The binder covers a largely helical, alanine-rich surface on an antibiotic biosynthesis monooxygenase from Glycomyces. It is a nanobody, numbered here sequentially along its chain, as is the target. All structures and binding effects are computed, and none is measured.

Target sequence: MRSHRPHHNARAAPVQSSIGSGYGGAMIVVHAYVYAQTEHREAYRAGLQAMREATLAGDAGCLEYSVWADSDDPDKFVFVERWTDLASLKAHIDAPHHVGASAALEALRARPADIHVFEAEPIDL

Starting nanobody: QVQLVETGGGLVQPGGSLRLSCTASGFDFRGAMMTWYRQAPGKQRELVAVIILADGVTNYTDSVRGRFTISRDNTKNMVYLQMNSLKPEDTAVYYCNVIANPSWGQGTQVTVSS

Predicted complex (target, then binder):
Amino acid sequence: MRSHRPHHNARAAPVQSSIGSGYGGAMIVVHAYVYAQTEHREAYRAGLQAMREATLAGDAGCLEYSVWADSDDPDKFVFVERWTDLASLKAHIDAPHHVGASAALEALRARPADIHVFEAEPIDL
Amino acid sequence: QVQLVETGGGLVQPGGSLRLSCTASGFDFRGAMMTWYRQAPGKQRELVAVIILADGVTNYTDSVRGRFTISRDNTKNMVYLQMNSLKPEDTAVYYCNVIANPSWGQGTQVTVSS
């Protein structure tokens, strides 16, 4: 039997990816594109960094939370996020630091955030 | 570490005014995003107002916009919340904080009652 199930033995920690996950090992990927008003760009960048710091310090299930600046448009940034499951992402969205930072950042934003959420599994190339 | 002390609460009649103060220490006040939150009995803590200290830019939750004003005095390391036209539904414990700080002060009680 089950020799057809390599059980993710080559590279994964297959026990973790198979056990306890509501998605059977899938993770949640978020790309959130955000745009600063030019005159507030520096305060905006500092606010994005504060959000990242709070998230990494206190939000369970956060696997990645990075902030990148666009190479051509200095007012454009993206959050690149990975979460163990949707419940962890929802808890992050409702956290006081996220609610507070989002309200502050909204005041400095040139346009609404453009947020994309995916359910994904990593693959080898 | 970070210390945040809220003062200025009290009992006031509907339509009245109060000014809350937040004394801050243990972090760089001038680079911070400072917030006021409130928590009514049996409810979750909710955002009231935010100020970005570098630019002085503010934002408010809709229920207080036009009635409350958040402000700062960077030379005194103070953040304020001027509350005008107070309503019974503004009754809560009010907390100040800085984004990324996980700890809360004791807050200051505001009670709006006839």
């Amino acid at each position: 039997m089950r020799s057809h199930r390599p059980h993710h033995n080559a590279r994964a920690a297959p026990v973790q990816s198979s056990i306890g996950s509501g998605y059977g090992g899938a993770m949640i990927v978020v790309h959130a594109y955000v745009y600063a008003q030019t005159e507030h760009r520096e305060a905006y960048r500092a606010g994005l960094q504060a959000m990242r710091e709070a998230t990494l310090a206190g939000d369970a299930g956060c696997l990645e939370y990075s902030v990148w600046a666009d190479s051509d448009d200095p007012d454009k940034f993206v959050f690149v996020e990975r979460w163990t499951d949707l419940a962890s992402l929802k808890a992050h969205i409702d956290a006081p630091h996220h609610v507070g930072a989002s309200a502050a950042l909204e005041a400095l934003r040139a346009r609404p955030a453009d947020i994309h959420v995916f359910e994904a599994e990593p693959i080898d190339l | 570490q970070v210390q945040l002390v809220e003062t200025g609460g009290g009992l006031v009649q509907p339509g009245g005014s109060l000014r809350l103060s937040c004394t801050a220490s243990g972090f760089d006040f001038r680079g911070a995003m400072m917030t006021w939150y409130r928590q009514a009995p049996g409810k979750q803590r909710e955002l009231v107002a935010v100020i970005i200290l570098a630019d002085g830019v503010t934002n408010y939750t809709d229920s207080v916009r036009g009635r409350f004003t958040i402000s700062r005095d960077n030379t005194k390391n103070m953040v304020y919340l001027q509350m005008n036209s107070l309503k019974p539904e503004d009754t809560a414990v009010y907390y100040c904080n800085v984004i990324a700080n996980p700890s809360w002060g004791q807050g200051t009680q505001v009670t709006v009652s006839s």

The target surface has two stretches, H40 to A54 and P96 to L108. The binder's CDR1 residue M33 touches both, CDR2 runs from the target's H40 to its A103–L108 segment, and CDR3 and the framework lie mainly around the target's P96–A101. Every substitution is in the binder.

## Round 1

Will G31S/M33I/I52V/V57T let the binder engage the target more strongly?

Prediction: No, less strongly. The pose shifts. Binder residue 33 trades the target's G47, A101 and A104 for A43, while residue 57 leaves the target's A107 and L108 for H40. Lost nonpolar packing may be responsible, but no substitution is isolated.

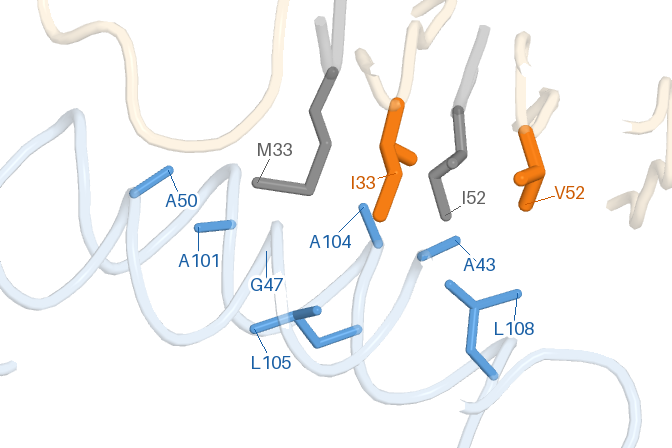
M33I and I52V near the target's A43, A104 and L108, with old side chains gray, new ones orange and target residues blue. These views use one predicted model apiece and draw its polar contacts as dashes; only those that persist from model to model count as bonds in the text.

## Round 2

Should we worry that V50A/D55S might wreck binding?

Prediction: Yes, binding worsens. In CDR2, the smaller A50 keeps the target's A104 but loses A103, and S55 gives up the hydrogen bond to the target's H40. Either loss could matter.

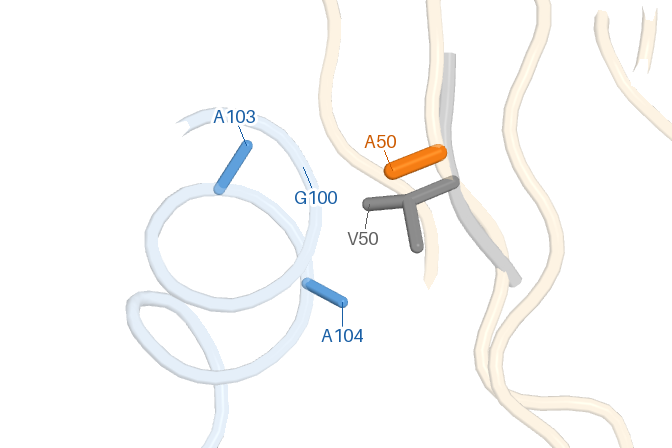
V50A beside the target's G100, A103 and A104.

## Round 3

After M33L/V50L/N59R/A100W, does the binder bind more or less avidly?

Prediction: Far less avidly, it seems. No reliable pose emerges. All four positions originally touch the target and three gain bulk, so crowding is plausible, though unconfirmed.

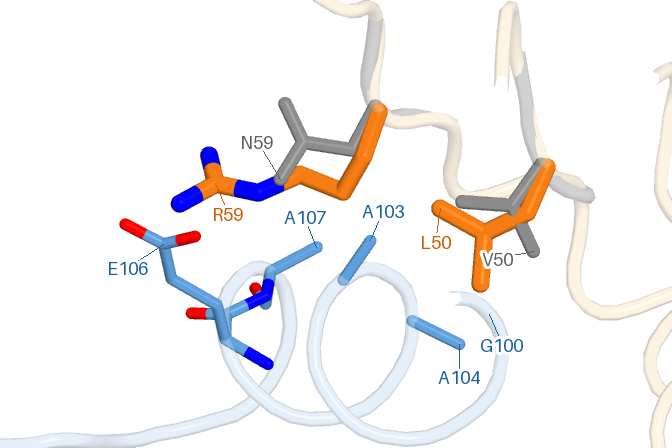
N59R and V50L, laid onto the earlier pose, near the target's A103, A104 and A107.

## Round 4

Does I52V bring about stronger binding than that of the running best?

Prediction: Yes, stronger binding results. One carbon shorter, this CDR2 side chain keeps the target's L108 and releases A104. Valine may fit more comfortably, but the contacts alone do not explain the gain. I52V joins the running best.

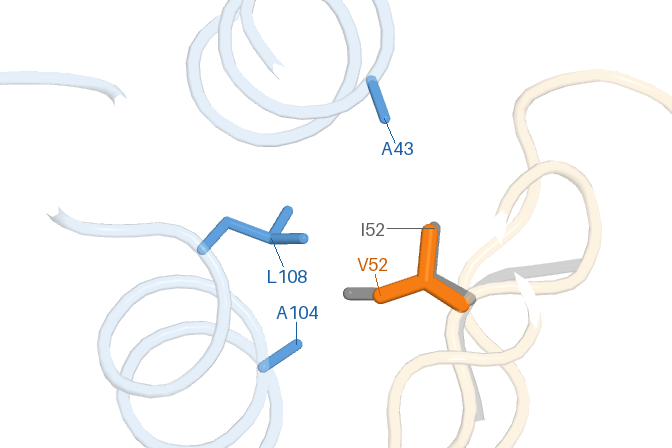
I52V among the target's A43, A104 and L108.

## Round 5

Is G31S/V50Q/D55V/I99V worse at binding than the running best?

Prediction: Yes, far worse, and its placement is uncertain. Binder Q50 brings a polar group where valine met the target's A103 and A104, V55 cannot make the side-chain hydrogen bond to the target's H40, and residue 99 shrinks. Any of these could contribute.

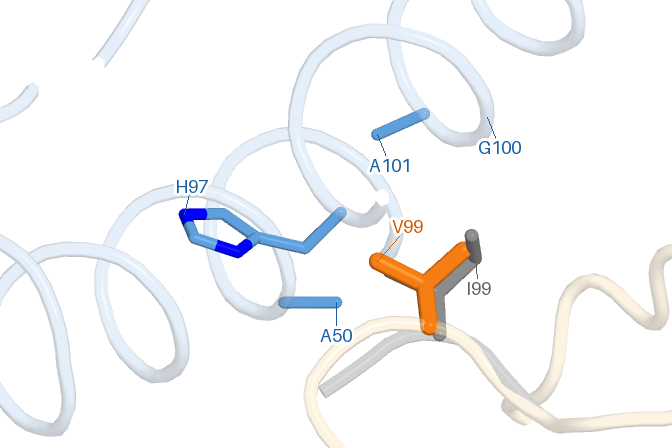
I99V, laid onto the earlier pose, near the target's A50, G100 and A101.

## Round 6

Will D55S/A100P let the binder engage the target more strongly?

Prediction: No, far less strongly. The substitutions remove the aspartate bonded to the target's H40 and stiffen CDR3 beside the target's A54. Without a dependable pose, the cause stays open.

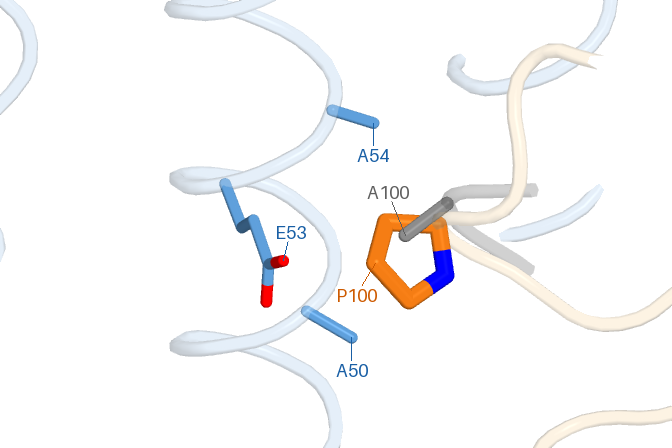
A100P beside the target's A50, E53 and A54.

## Round 7

Is there reason to fear that G31Y/T35S harms binding?

Prediction: Yes, binding suffers. Binder Y31 rests on the target's A46, which glycine only grazed, but the pose shifts. The binder's M33 loses the target's G47, and framework Y37 moves its hydrogen bond from the target's P96 backbone to G100. The rearrangement may cost more than the new packing repays.

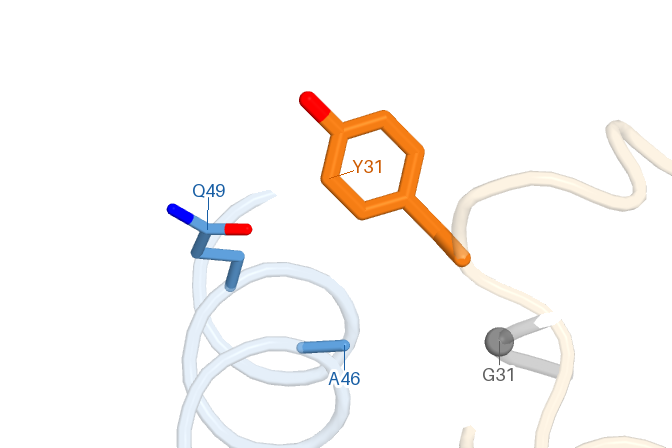
G31Y near the target's A46 and Q49.

## Round 8

After D28I/M33F/D55S/A100P, does the binder bind more or less avidly?

Prediction: More avidly, it seems. Binder F33 keeps methionine's contacts and also reaches the target's L105. Binder P100 extends from the target's A54 to A50 and E53. Meanwhile, binder S55 lacks the hydrogen bond to the target's H40, and I28 makes no lasting contact.

D55S/A100P fares badly in round 6, so its effect appears to depend on the accompanying substitutions. All four are carried forward.

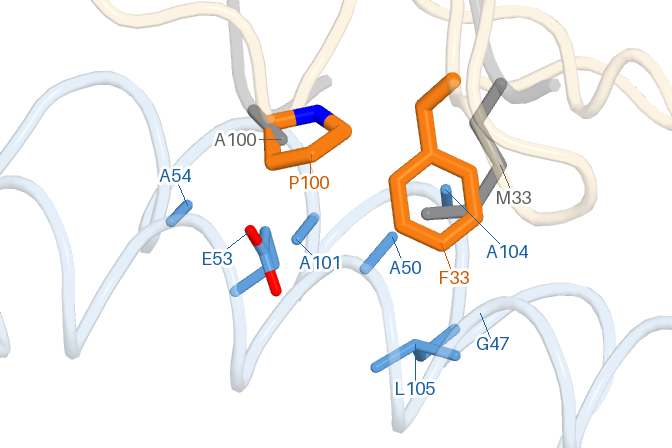
M33F and A100P against the target's G47, A50, E53, A54 and L105.

## Round 9

Does F33M bring about stronger binding than that of the running best?

Prediction: No, binding weakens. Methionine still meets the target's G47, A101 and A104 but loses L105. This reversal isolates a benefit of phenylalanine, whose ring probably fills the space between the helices better.

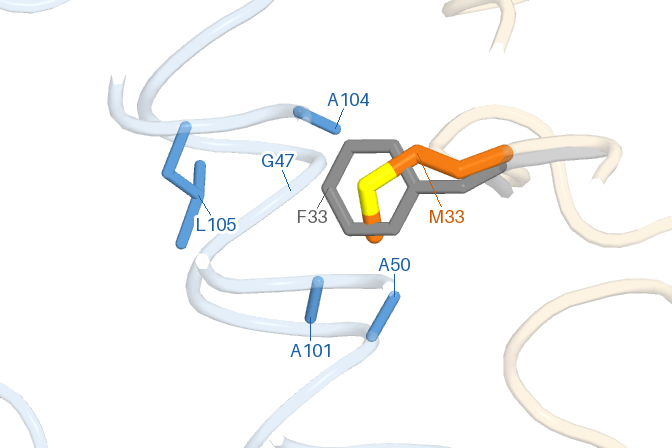
F33M among the target's G47, A101, A104 and L105.

## Round 10

Is R30L/G31R/F33L/N59H worse at binding than the running best?

Prediction: Yes, far worse. The binder sits differently, with L33 touching only the target's A104. Binder residue 59 abandons the target's A103 backbone and hydrogen-bonds to E53, on the other helix. New bonds in another pose need not mean a better interface.

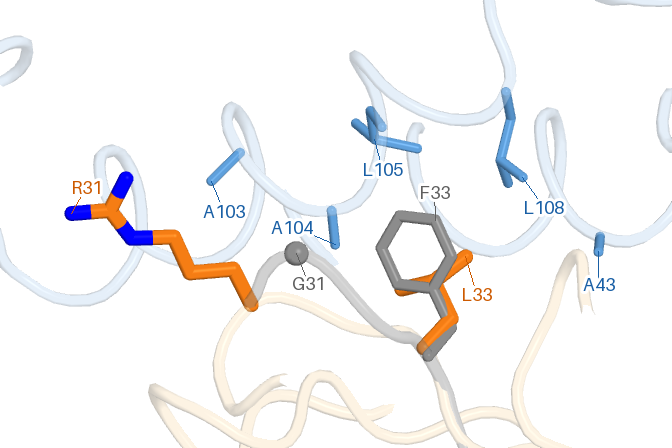
F33L and G31R near the target's A103 and A104, with the old binder laid onto the new pose.

## Round 11

Will V57W let the binder engage the target more strongly?

Prediction: No, far less strongly, and no trustworthy pose is found. Valine lies against the target's A107 and L108, where tryptophan's double ring is probably too large.

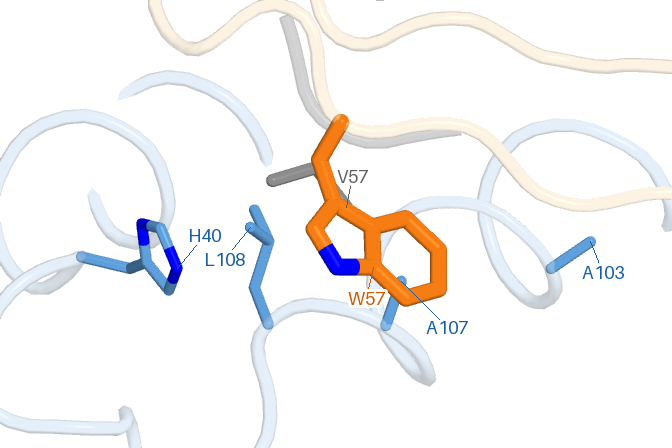
V57W, laid onto the earlier pose, near the target's H40, A107 and L108.

## Round 12

Should we worry that P100V might wreck binding?

Prediction: Yes, binding worsens sharply. Valine keeps the target's A50 but loses E53 and A54. The binder's L47 and I99 also lose the target's G100, suggesting an effect beyond one side chain.

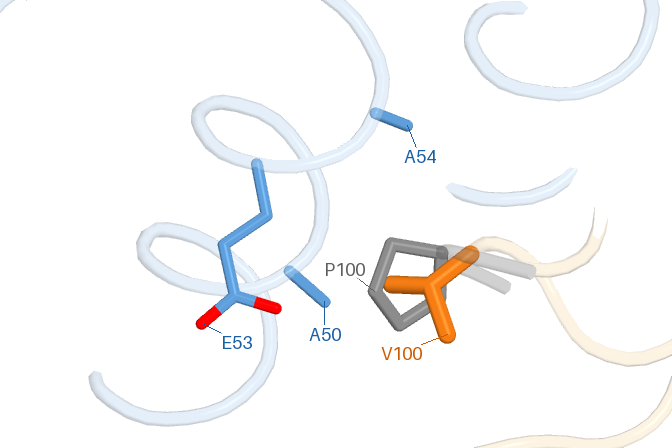
P100V beside the target's A50, E53 and A54.

## Round 13

After P100A, does the binder bind more or less avidly?

Prediction: Much less avidly, it seems. Alanine touches only the target's A54, and the same contacts with the target's G100 disappear. Since neither valine nor alanine replaces it in this design, proline probably helps by restraining the CDR3 backbone as well as by packing.

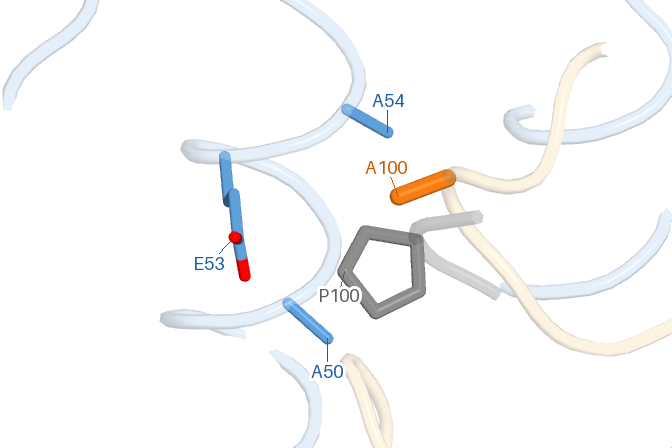
P100A beside the target's A50, E53 and A54.

## Round 14

Does R30Y/I99L bring about stronger binding than that of the running best?

Prediction: No, binding weakens. Binder Y30 gains the target's A46, and L99 meets the target's H97, G100 and A101 just as isoleucine does. These contacts leave the decline unexplained.

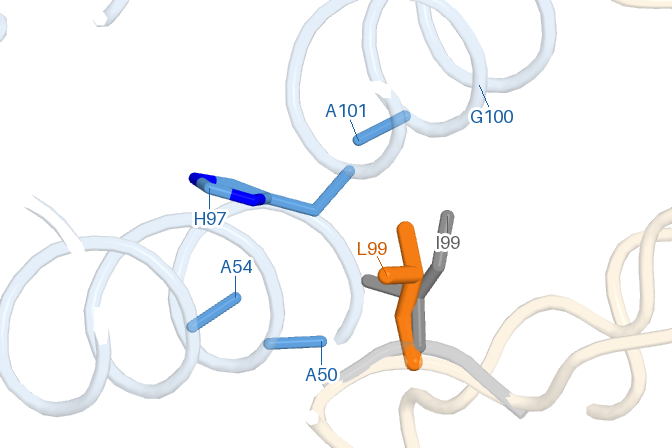
I99L near the target's H97, G100 and A101.

## Round 15

Is F29L/R30Y/N59D/P100I worse at binding than the running best?

Prediction: Yes, far worse, and in another pose. Binder residue 29 loses the target's Q49 and A50, residue 59 swaps the target's A103 backbone for H40, and residue 100 moves to the target's H97. Losing proline is a plausible contributor, given the previous replacements.

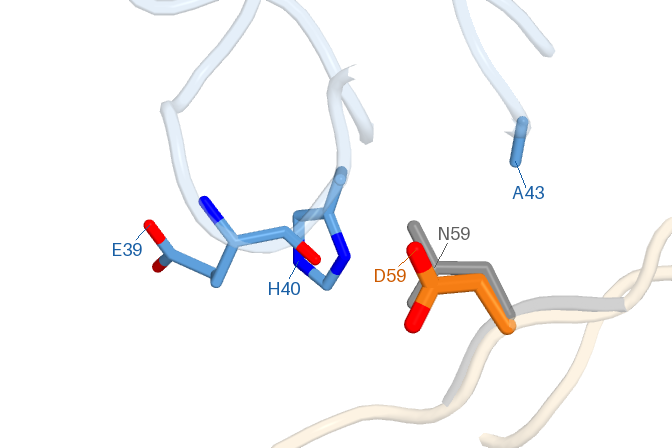
N59D near the target's H40 and A43, with the old binder laid onto the new pose.

## Round 16

Will R30I/S55N let the binder engage the target more strongly?

Prediction: Yes, more strongly. Where serine only brushes the surface, binder N55 hydrogen-bonds to the target's H40 and packs against A43. Binder F29 also gains the target's E53, and N59 gains A107. Binder I30 has no persistent contact, making asparagine the likelier cause, though it is not tested alone. Both substitutions enter the running best.

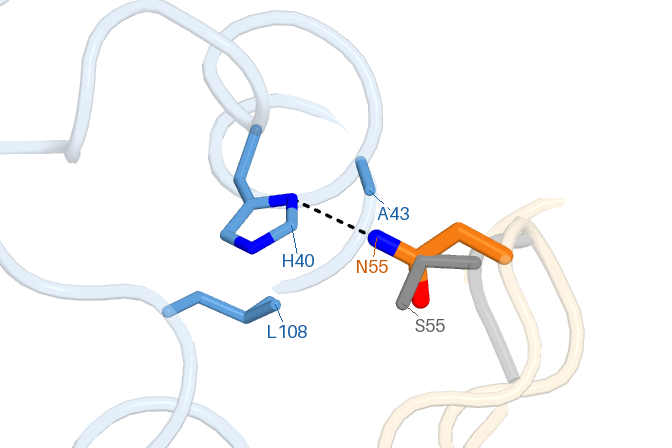
S55N beside the target's H40, A43 and L108.

## Round 17

Is there reason to fear that F33Y harms binding?

Prediction: Yes, binding worsens greatly. Tyrosine retains the ring's contacts and adds a hydrogen bond to the target's G47 backbone, yet binder N55 loses the target's A43 and N59 loses A107. Accommodating a hydroxyl in this nonpolar space may cost more than its bond returns.

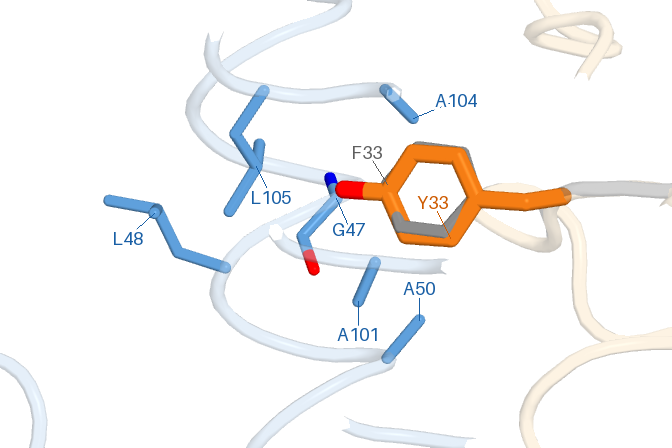
F33Y among the target's G47, A101, A104 and L105.

## Round 18

After G31Q, does the binder bind more or less avidly?

Prediction: Apparently neither; binding looks unchanged. Glutamine finds no stable partner, while binder I30 takes over the target's Q49 and A50 from F29, perhaps compensating. The running best keeps G31.

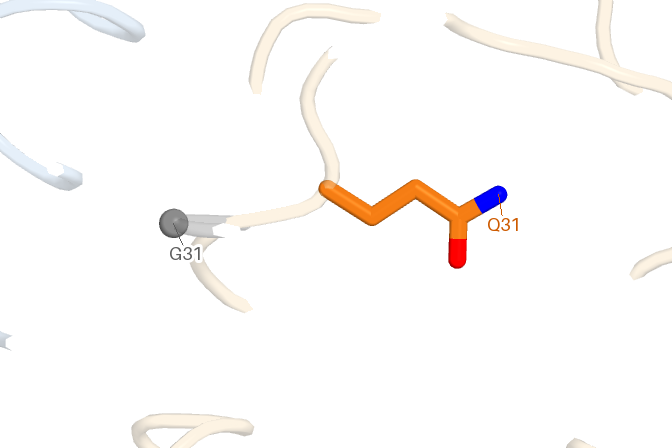
G31Q, with the old binder laid onto the new pose and no target residue close enough to draw.

## What the target wants

The overall best design, from round 16, carries D28I/R30I/M33F/I52V/D55N/A100P. It has a confidently modelled interface and is predicted to bind far better than the starting nanobody.

Final sequence: QVQLVETGGGLVQPGGSLRLSCTASGFIFIGAFMTWYRQAPGKQRELVAVIVLANGVTNYTDSVRGRFTISRDNTKNMVYLQMNSLKPEDTAVYYCNVIPNPSWGQGTQVTVSS

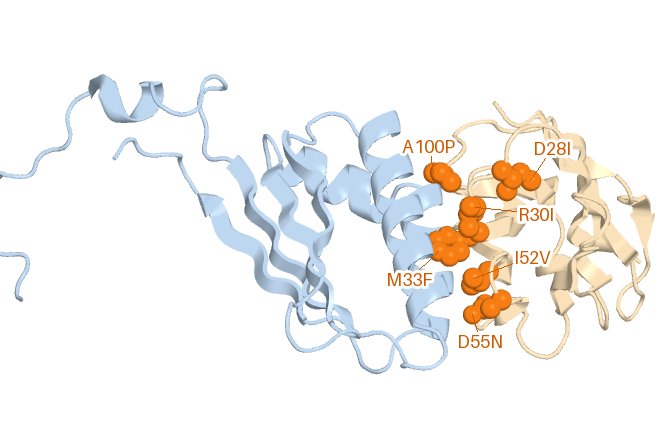
The final complex, with the target pale blue, the binder pale orange and side chains that differ from the start as orange spheres.

The predictions favor closely fitted nonpolar side chains on this alanine-rich surface. The clearest preferences are phenylalanine at binder position 33, reaching the target's L105, and proline at binder position 100, against the target's E53 and A54. In CDR2, compact valines suit positions 52 and 57, beside the target's L108. The binder's F29, L47, V50, A54, I99 and W104 complete the packing, although none is tested alone.

The favored design also has three hydrogen-bonding residues: binder N55 to the target's H40, N59 to the target's A103 backbone, and Y37 to the target's P96 backbone.

The predictions argue against tyrosine or methionine at binder position 33, tryptophan at 57, and valine or alanine in place of the proline at 100. They also disfavor combinations that move the binder out of its pose, even when new contacts form.